User: The target is a STAS domain-containing protein from Polyangiaceae.

Target sequence: MGLFGNLIVSVQGGLTDGQVEQLRDDVTGSIESRSPRGLIVDLSGVEILDSYLTRAIRDIALTARLMGVRTAVCGLRPAVAIALVEMDLEIPGVVTALNLERAVEMLAPSAEDDLMPPELTNEVTHEDPSS

Starting minibinder: HELERRLRALRRAKRELRRAKRRYERERRKAYRENFRYARAFERAEEGEDDDDEFDEDELEDVLLEFFDSLNEYGKAKRKFRRRKRKYLRAARR

Backbone model:
Amino acid sequence: MGLFGNLIVSVQGGLTDGQVEQLRDDVTGSIESRSPRGLIVDLSGVEILDSYLTRAIRDIALTARLMGVRTAVCGLRPAVAIALVEMDLEIPGVVTALNLERAVEMLAPSAEDDLMPPELTNEVTHEDPSS
Amino acid sequence: HELERRLRALRRAKRELRRAKRRYERERRKAYRENFRYARAFERAEEGEDDDDEFDEDELEDVLLEFFDSLNEYGKAKRKFRRRKRKYLRAARR
């Protein structure tokens, strides 16, 4: 389901392994066929993150990254967040938002980005992100 | 001469492994600390709007973003530690 050019994936808890596999296949197929500008993975319905679901989410995010699709994850409950640390899950290139509304805002195109072409700025790189 | 060269390579690999291990352990602790901060902030938000002015939605999101950044740095440090460990074990093989 798309919203402002975003593909939105709502993940529910209690999925069987087959349902998780189907979710992965459906989402990766949609990314490839629709070329959305962004992908939002809403985990607010997930209370327990198992290794099957974790692998599926990573596969989805990697596919999106390869297609140049910006990915946001939202709705991370603290128990799910701690499981990510415990599983040593690497989620490169994925941004995190508090909820779906914030994820949509985060992935929305900026009017300022459209008005000012990047080549007008001679970038002086400030490489330190705030810790 | 060859033994000396091998010993220097081993000592260098050991130093690099020790450095990577320290960073790995530091980033792991940071990731757990940031997760705890997020869990605390999340609990406040779920209990209603108590202390909203201290942990409003923007502040809760900032805590979450710090956690995710920390998780990514932890993953990087873990991979580097594993690579340095393999390098050291290869150099120690006799």

Expert: All structures and binding outcomes here are computer predictions, not measurements.

User: What do the binder substitutions E66→D and R79→L do in the first trial?

Expert: Predicted binding is essentially unchanged, so the starting design remains the reference, the best design so far. Position 66 has no lasting target contact with either residue. Leucine at 79 gives up arginine's salt bridge to target E90, which suggests that this charge pair is dispensable here.

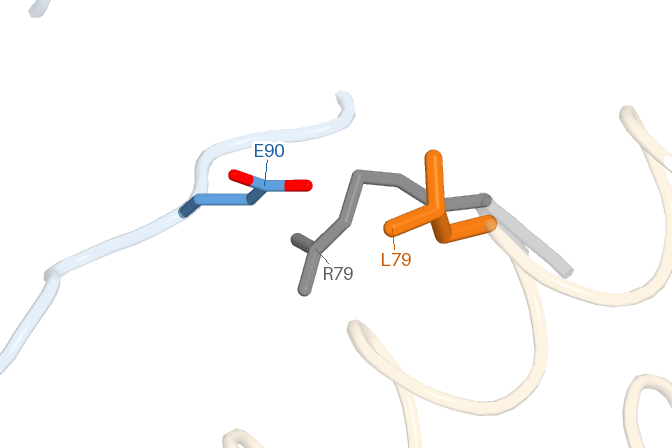
Binder R79→L beside target E90, with the old side chain gray, the new one orange and target residues blue. Here and below, any dashes link polar atoms that lie close in one sampled model; the text goes by what most predictions agree on, which may be fewer bonds.

User: What about A31→D with F68→L?

Expert: The pair is predicted to impair binding, and the variant cannot be placed reliably on the target. In the reference, A31 makes no steady contact, while F68 rests against target L76 and T96. Leucine may fill that space less well, but the new charge at 31 could also be responsible.

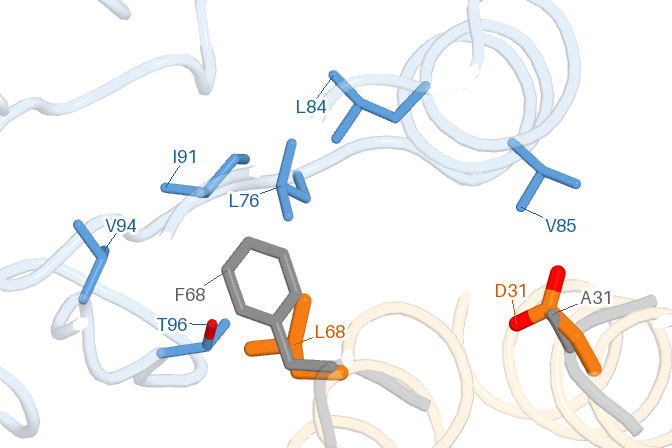
F68→L and A31→D, laid onto the earlier design's pose, near target L76, V85 and T96.

User: How do E61→N and L71→Q fare?

Expert: The calculation is indifferent to them. N61 still lies against target L98 and R102, though without glutamate's salt bridge to R102, and Q71 touches target V85 as leucine did. Both positions appear to tolerate a neutral polar side chain.

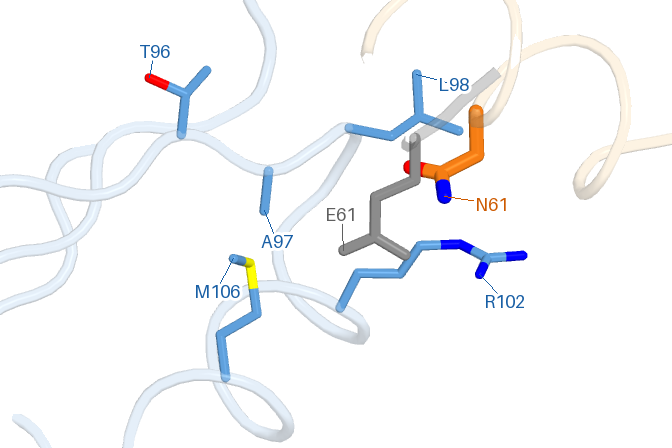
E61→N beside target L98 and R102.

User: And E61→F with N72→M?

Expert: These are expected to reduce affinity, though the variant's placement is uncertain. N72 had no stable target contact. Since asparagine was tolerated at 61, losing the bridge to target R102 seems an insufficient explanation. The ring's bulk may matter, but its effect cannot be separated from the methionine's.

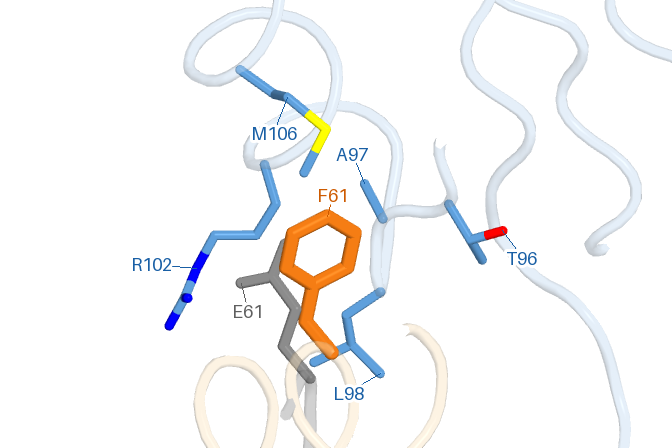
E61→F, laid onto the earlier design's pose, near target L98 and R102.

User: What happens with R28→K, N35→A and D50→G?

Expert: Together they are predicted to boost binding greatly, and this variant becomes the reference. A35 keeps asparagine's contact with target I82, K28 now grazes target V85, and position 50 stays out of contact. Elsewhere, binder F36 replaces Y32 against I82, L64 reaches target L76, and E61 hydrogen-bonds to the backbone of target L98. A small nonpolar residue facing I82 may let the helices settle better, although no substitution is tested alone.

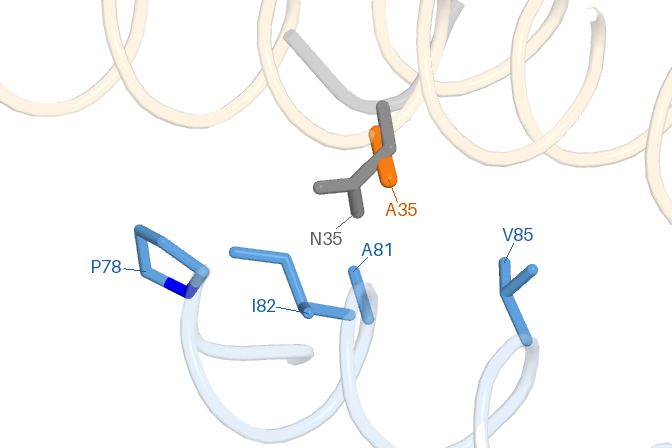
N35→A among target P78, A81, I82 and V85.

User: What does A35→G with Y38→F do?

Expert: It is strongly disfavored by the calculation. Glycine keeps only a faint contact with target I82 and generally destabilizes helices. F38 still meets target A81 and lies against L76, but loses tyrosine's hydrogen bond to the L76 backbone and its contact with P78. Binder F67 and F68 also lose contacts. Either the missing methyl or the missing hydroxyl could be costly.

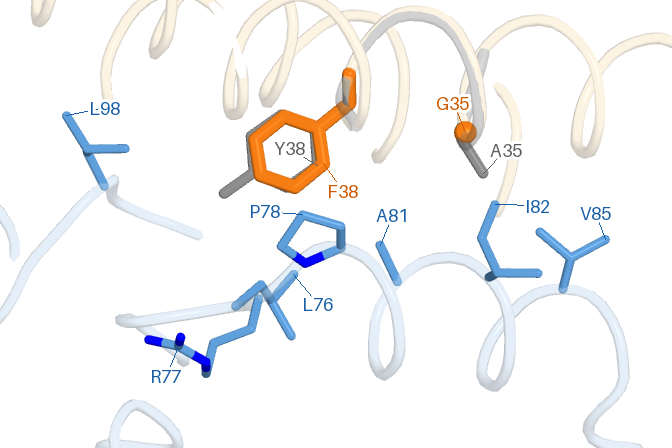
Y38→F and A35→G near target L76, P78, A81 and I82.

User: How about A31→W and D58→E?

Expert: Expected affinity drops sharply. Tryptophan extends alanine's contact with target V85 to L84, but E58 loses aspartate's salt bridge to target R102. Binder E57 loses its bridge to R102 too, and E61 its bond to the target L98 backbone. The large ring may shift the binder, or the longer acid may fit poorly.

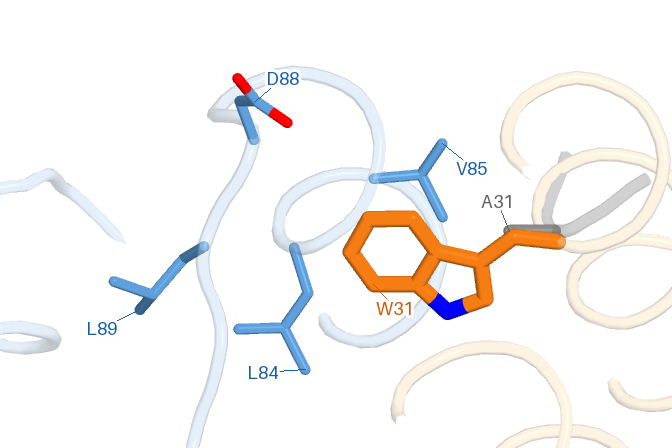
A31→W beside target L84, V85, D88 and L89.

User: Is anything different with F42→D and N72→Y?

Expert: Predicted binding stays about level, and the reference is kept. Aspartate contacts target P78 as phenylalanine did, so a ring seems unnecessary at 42. Y72 makes no lasting contact, where asparagine only brushed target E90.

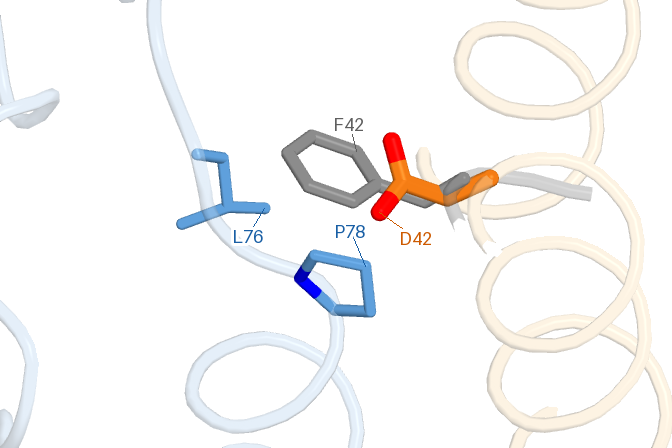
F42→D near target L76 and P78.

User: What comes of A39→S, F67→L and F68→Q?

Expert: The combination is predicted to diminish binding severely. S39 keeps alanine's contact with target P78. F67 covered target L76, A81 and V85, whereas leucine scarcely reaches A81. Q68 trades phenylalanine's contact with target V94 for V95 and hydrogen-bonds to T96, including its backbone. Those bonds plausibly cannot make up for two lost rings on a largely nonpolar surface.

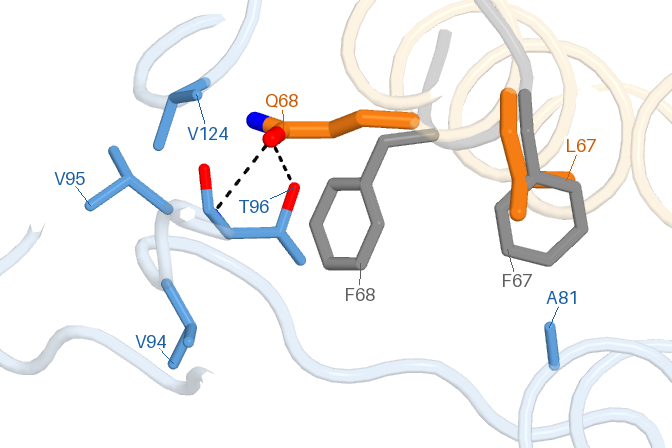
F68→Q and F67→L, with the old binder laid onto the new pose, near target A81, V94, V95 and T96.

User: And L64→H with F67→K?

Expert: The calculation disfavors them heavily and finds no dependable binding arrangement. In the reference, L64 sits against target L76, T96 and L98, and F67 shares L76 with it. Polar or charged groups probably suit this hydrophobic patch poorly.

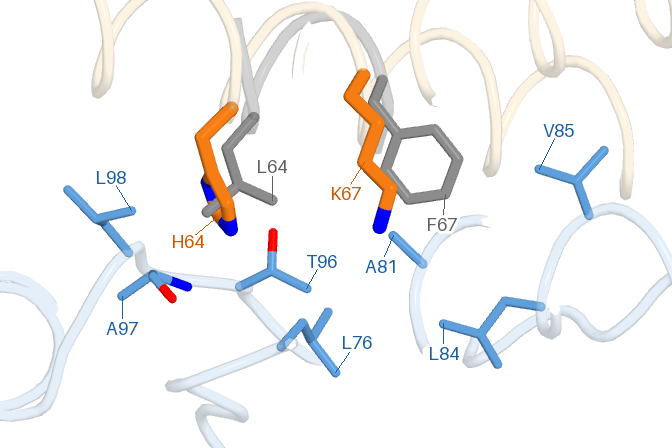
L64→H and F67→K near target L76, A81, V85, T96 and L98.

User: What is the outcome for D58→Q and F67→E?

Expert: They are expected to reduce affinity substantially. Q58 turns the salt bridge with target R102 into a hydrogen bond. E67 only skims target A81 and V85 and no longer reaches L76, while binder E61 loses its bond to the target L98 backbone. A carboxylate is a poor chemical match for the surface F67 covered, though the change at 58 may contribute.

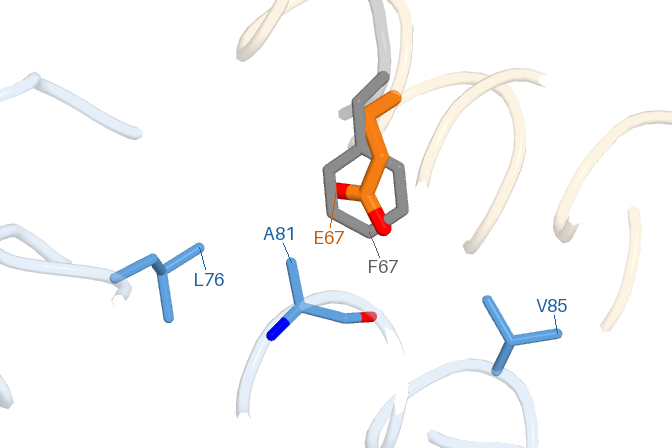
F67→E near target L76, A81 and V85.

User: What about Y38→Q with L64→F?

Expert: These are predicted to impair binding markedly, with the geometry of the complex left in doubt. Glutamine removes the ring that met target P78 and A81, along with the hydroxyl that bonded to the L76 backbone. Phenylalanine keeps 64 hydrophobic but may be too bulky between target L76, T96 and L98.

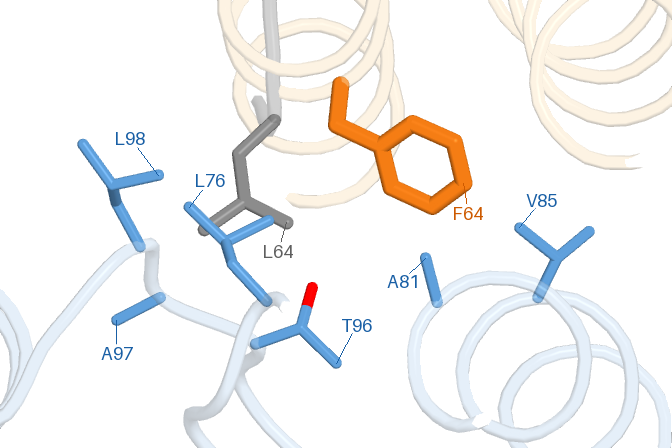
L64→F among target L76, T96 and L98.

User: How do A31→I and G75→H compare with the reference?

Expert: Expected affinity hardly moves, so neither is retained. Isoleucine preserves alanine's contact with target V85. Where glycine just grazed target E90, histidine lies along D88, L89 and E90 and hydrogen-bonds to the L89 backbone. However, binder A35 and A39 lose touch with target I82 and P78, respectively, so gains and losses may cancel.

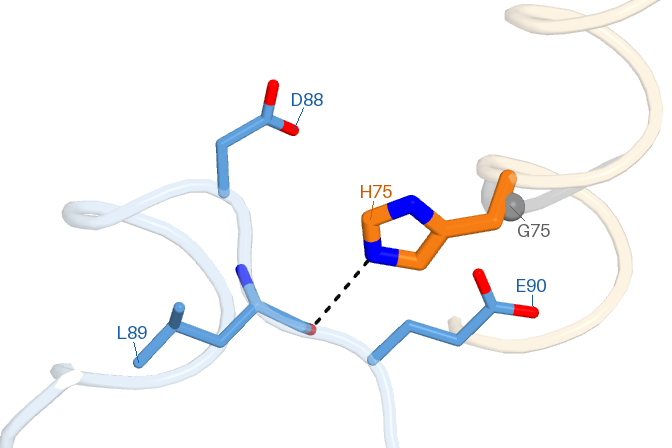
G75→H beside target D88, L89 and E90.

User: What follows from Y32→L and F67→Y?

Expert: They are expected to enhance affinity, and both enter the reference. L32 keeps tyrosine's contact with target V85 but not E86. Y67 gives up target L76 and V85, stays against A81 and adds a hydrogen bond to its backbone. Unlike leucine, lysine or glutamate, tyrosine preserves the ring while supplying that bond, which may explain the gain, although L32 could share the credit.

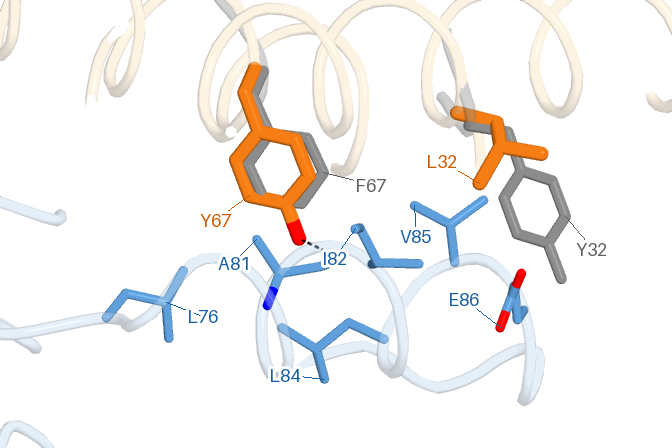
F67→Y and Y32→L near target A81, V85 and E86.

User: What do F36→Y, F42→M and G75→N bring?

Expert: No appreciable change in binding is predicted, and the reference stands. Y36 and M42 inherit the contacts with target I82 and P78, respectively, and N75 meets target E90 more fully than glycine did. Binder R82 gains a salt bridge to target D88, while binder Y74 and K78 lose hydrogen bonds to it, possibly an even trade.

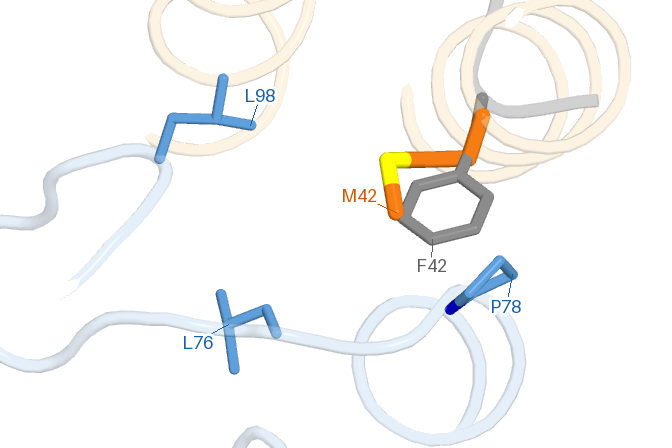
F42→M near target L76, P78 and L98.

User: And E57→R with R79→K?

Expert: This pair is predicted to diminish binding. E57 lay against target L98 and formed a salt bridge with R102, whereas arginine only brushes L98 and N99. K79 loses the bridge to target E90, but leucine did so earlier without apparent cost. The likelier cause is therefore the positive charge at 57, which could repel R102.

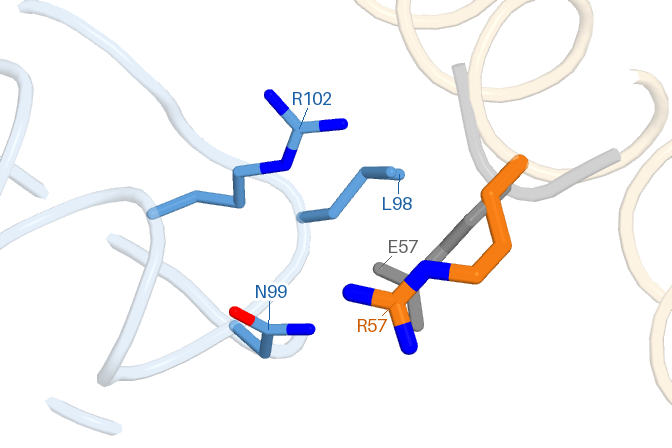
E57→R near target L98, N99 and R102.

User: What is the effect of L71→Y and K78→F?

Expert: They are favored by the calculation and join the reference. Y71 keeps leucine's contact with target L84 and adds hydrogen bonds to the backbone of L89 and I91. F78 lies against target D88 and E90, replacing lysine's backbone hydrogen bond to D88 and salt bridge to E90. Binder K28 and Y74 also gain bonds to the target backbone. Tyrosine may anchor this loop through a reach that leucine and glutamine lack, though the two substitutions are not separated.

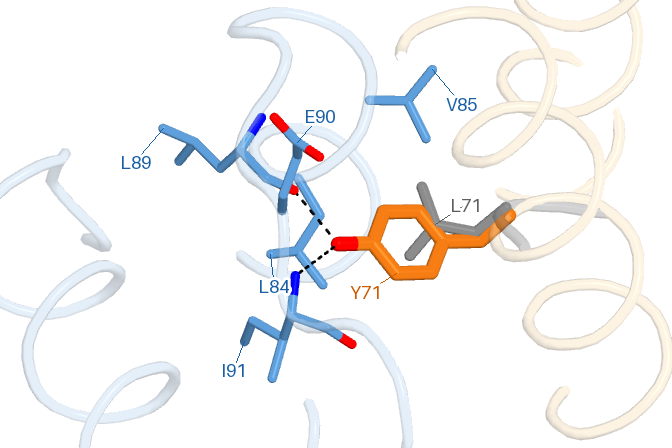
L71→Y among target L84, L89, E90 and I91.

User: Which design is best overall, and what does this target want?

Expert: The best carries R28→K, Y32→L, N35→A, D50→G, F67→Y, L71→Y and K78→F. It is predicted to bind far better than the start, with a confidently modelled interface.

Final sequence: HELERRLRALRRAKRELRRAKRRYEREKRKALREAFRYARAFERAEEGEGDDDEFDEDELEDVLLEYFDSYNEYGKAFRKFRRRKRKYLRAARR

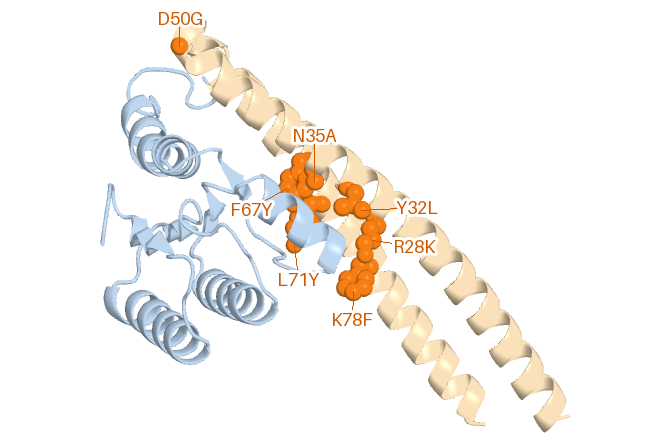
The final complex, with the target pale blue, the binder pale orange and side chains that differ from the start as orange spheres.

Because substitutions came in groups, preferences at single positions are inferences. The predictions favor a hydrophobic center on the binder's second helix: leucine at 64 against target T96 and L98, an aromatic ring at 67 over target A81, and phenylalanine at 68 against target L76 and V94 to T96. They also favor tyrosines whose hydroxyls reach the target backbone, with 38 bonding to L76, 67 to A81, and 71 to L89 and I91.

On the first helix, they favor alanine at 35 facing target I82, with leucine at 32 and lysine at 28 beside target V85 and E86. At the edges, they favor E57 and D58 paired with target R102 and accommodate phenylalanine at 78 over target D88 and E90. Binder positions 42, 75 and 79 appear permissive.

The calculation argues against losing the rings at 38, 67 or 68, placing polar or bulkier residues at 64, or putting a positive charge at 57. Glycine at 35, aspartate or tryptophan at 31, and phenylalanine at 61 also appear only in disfavored variants.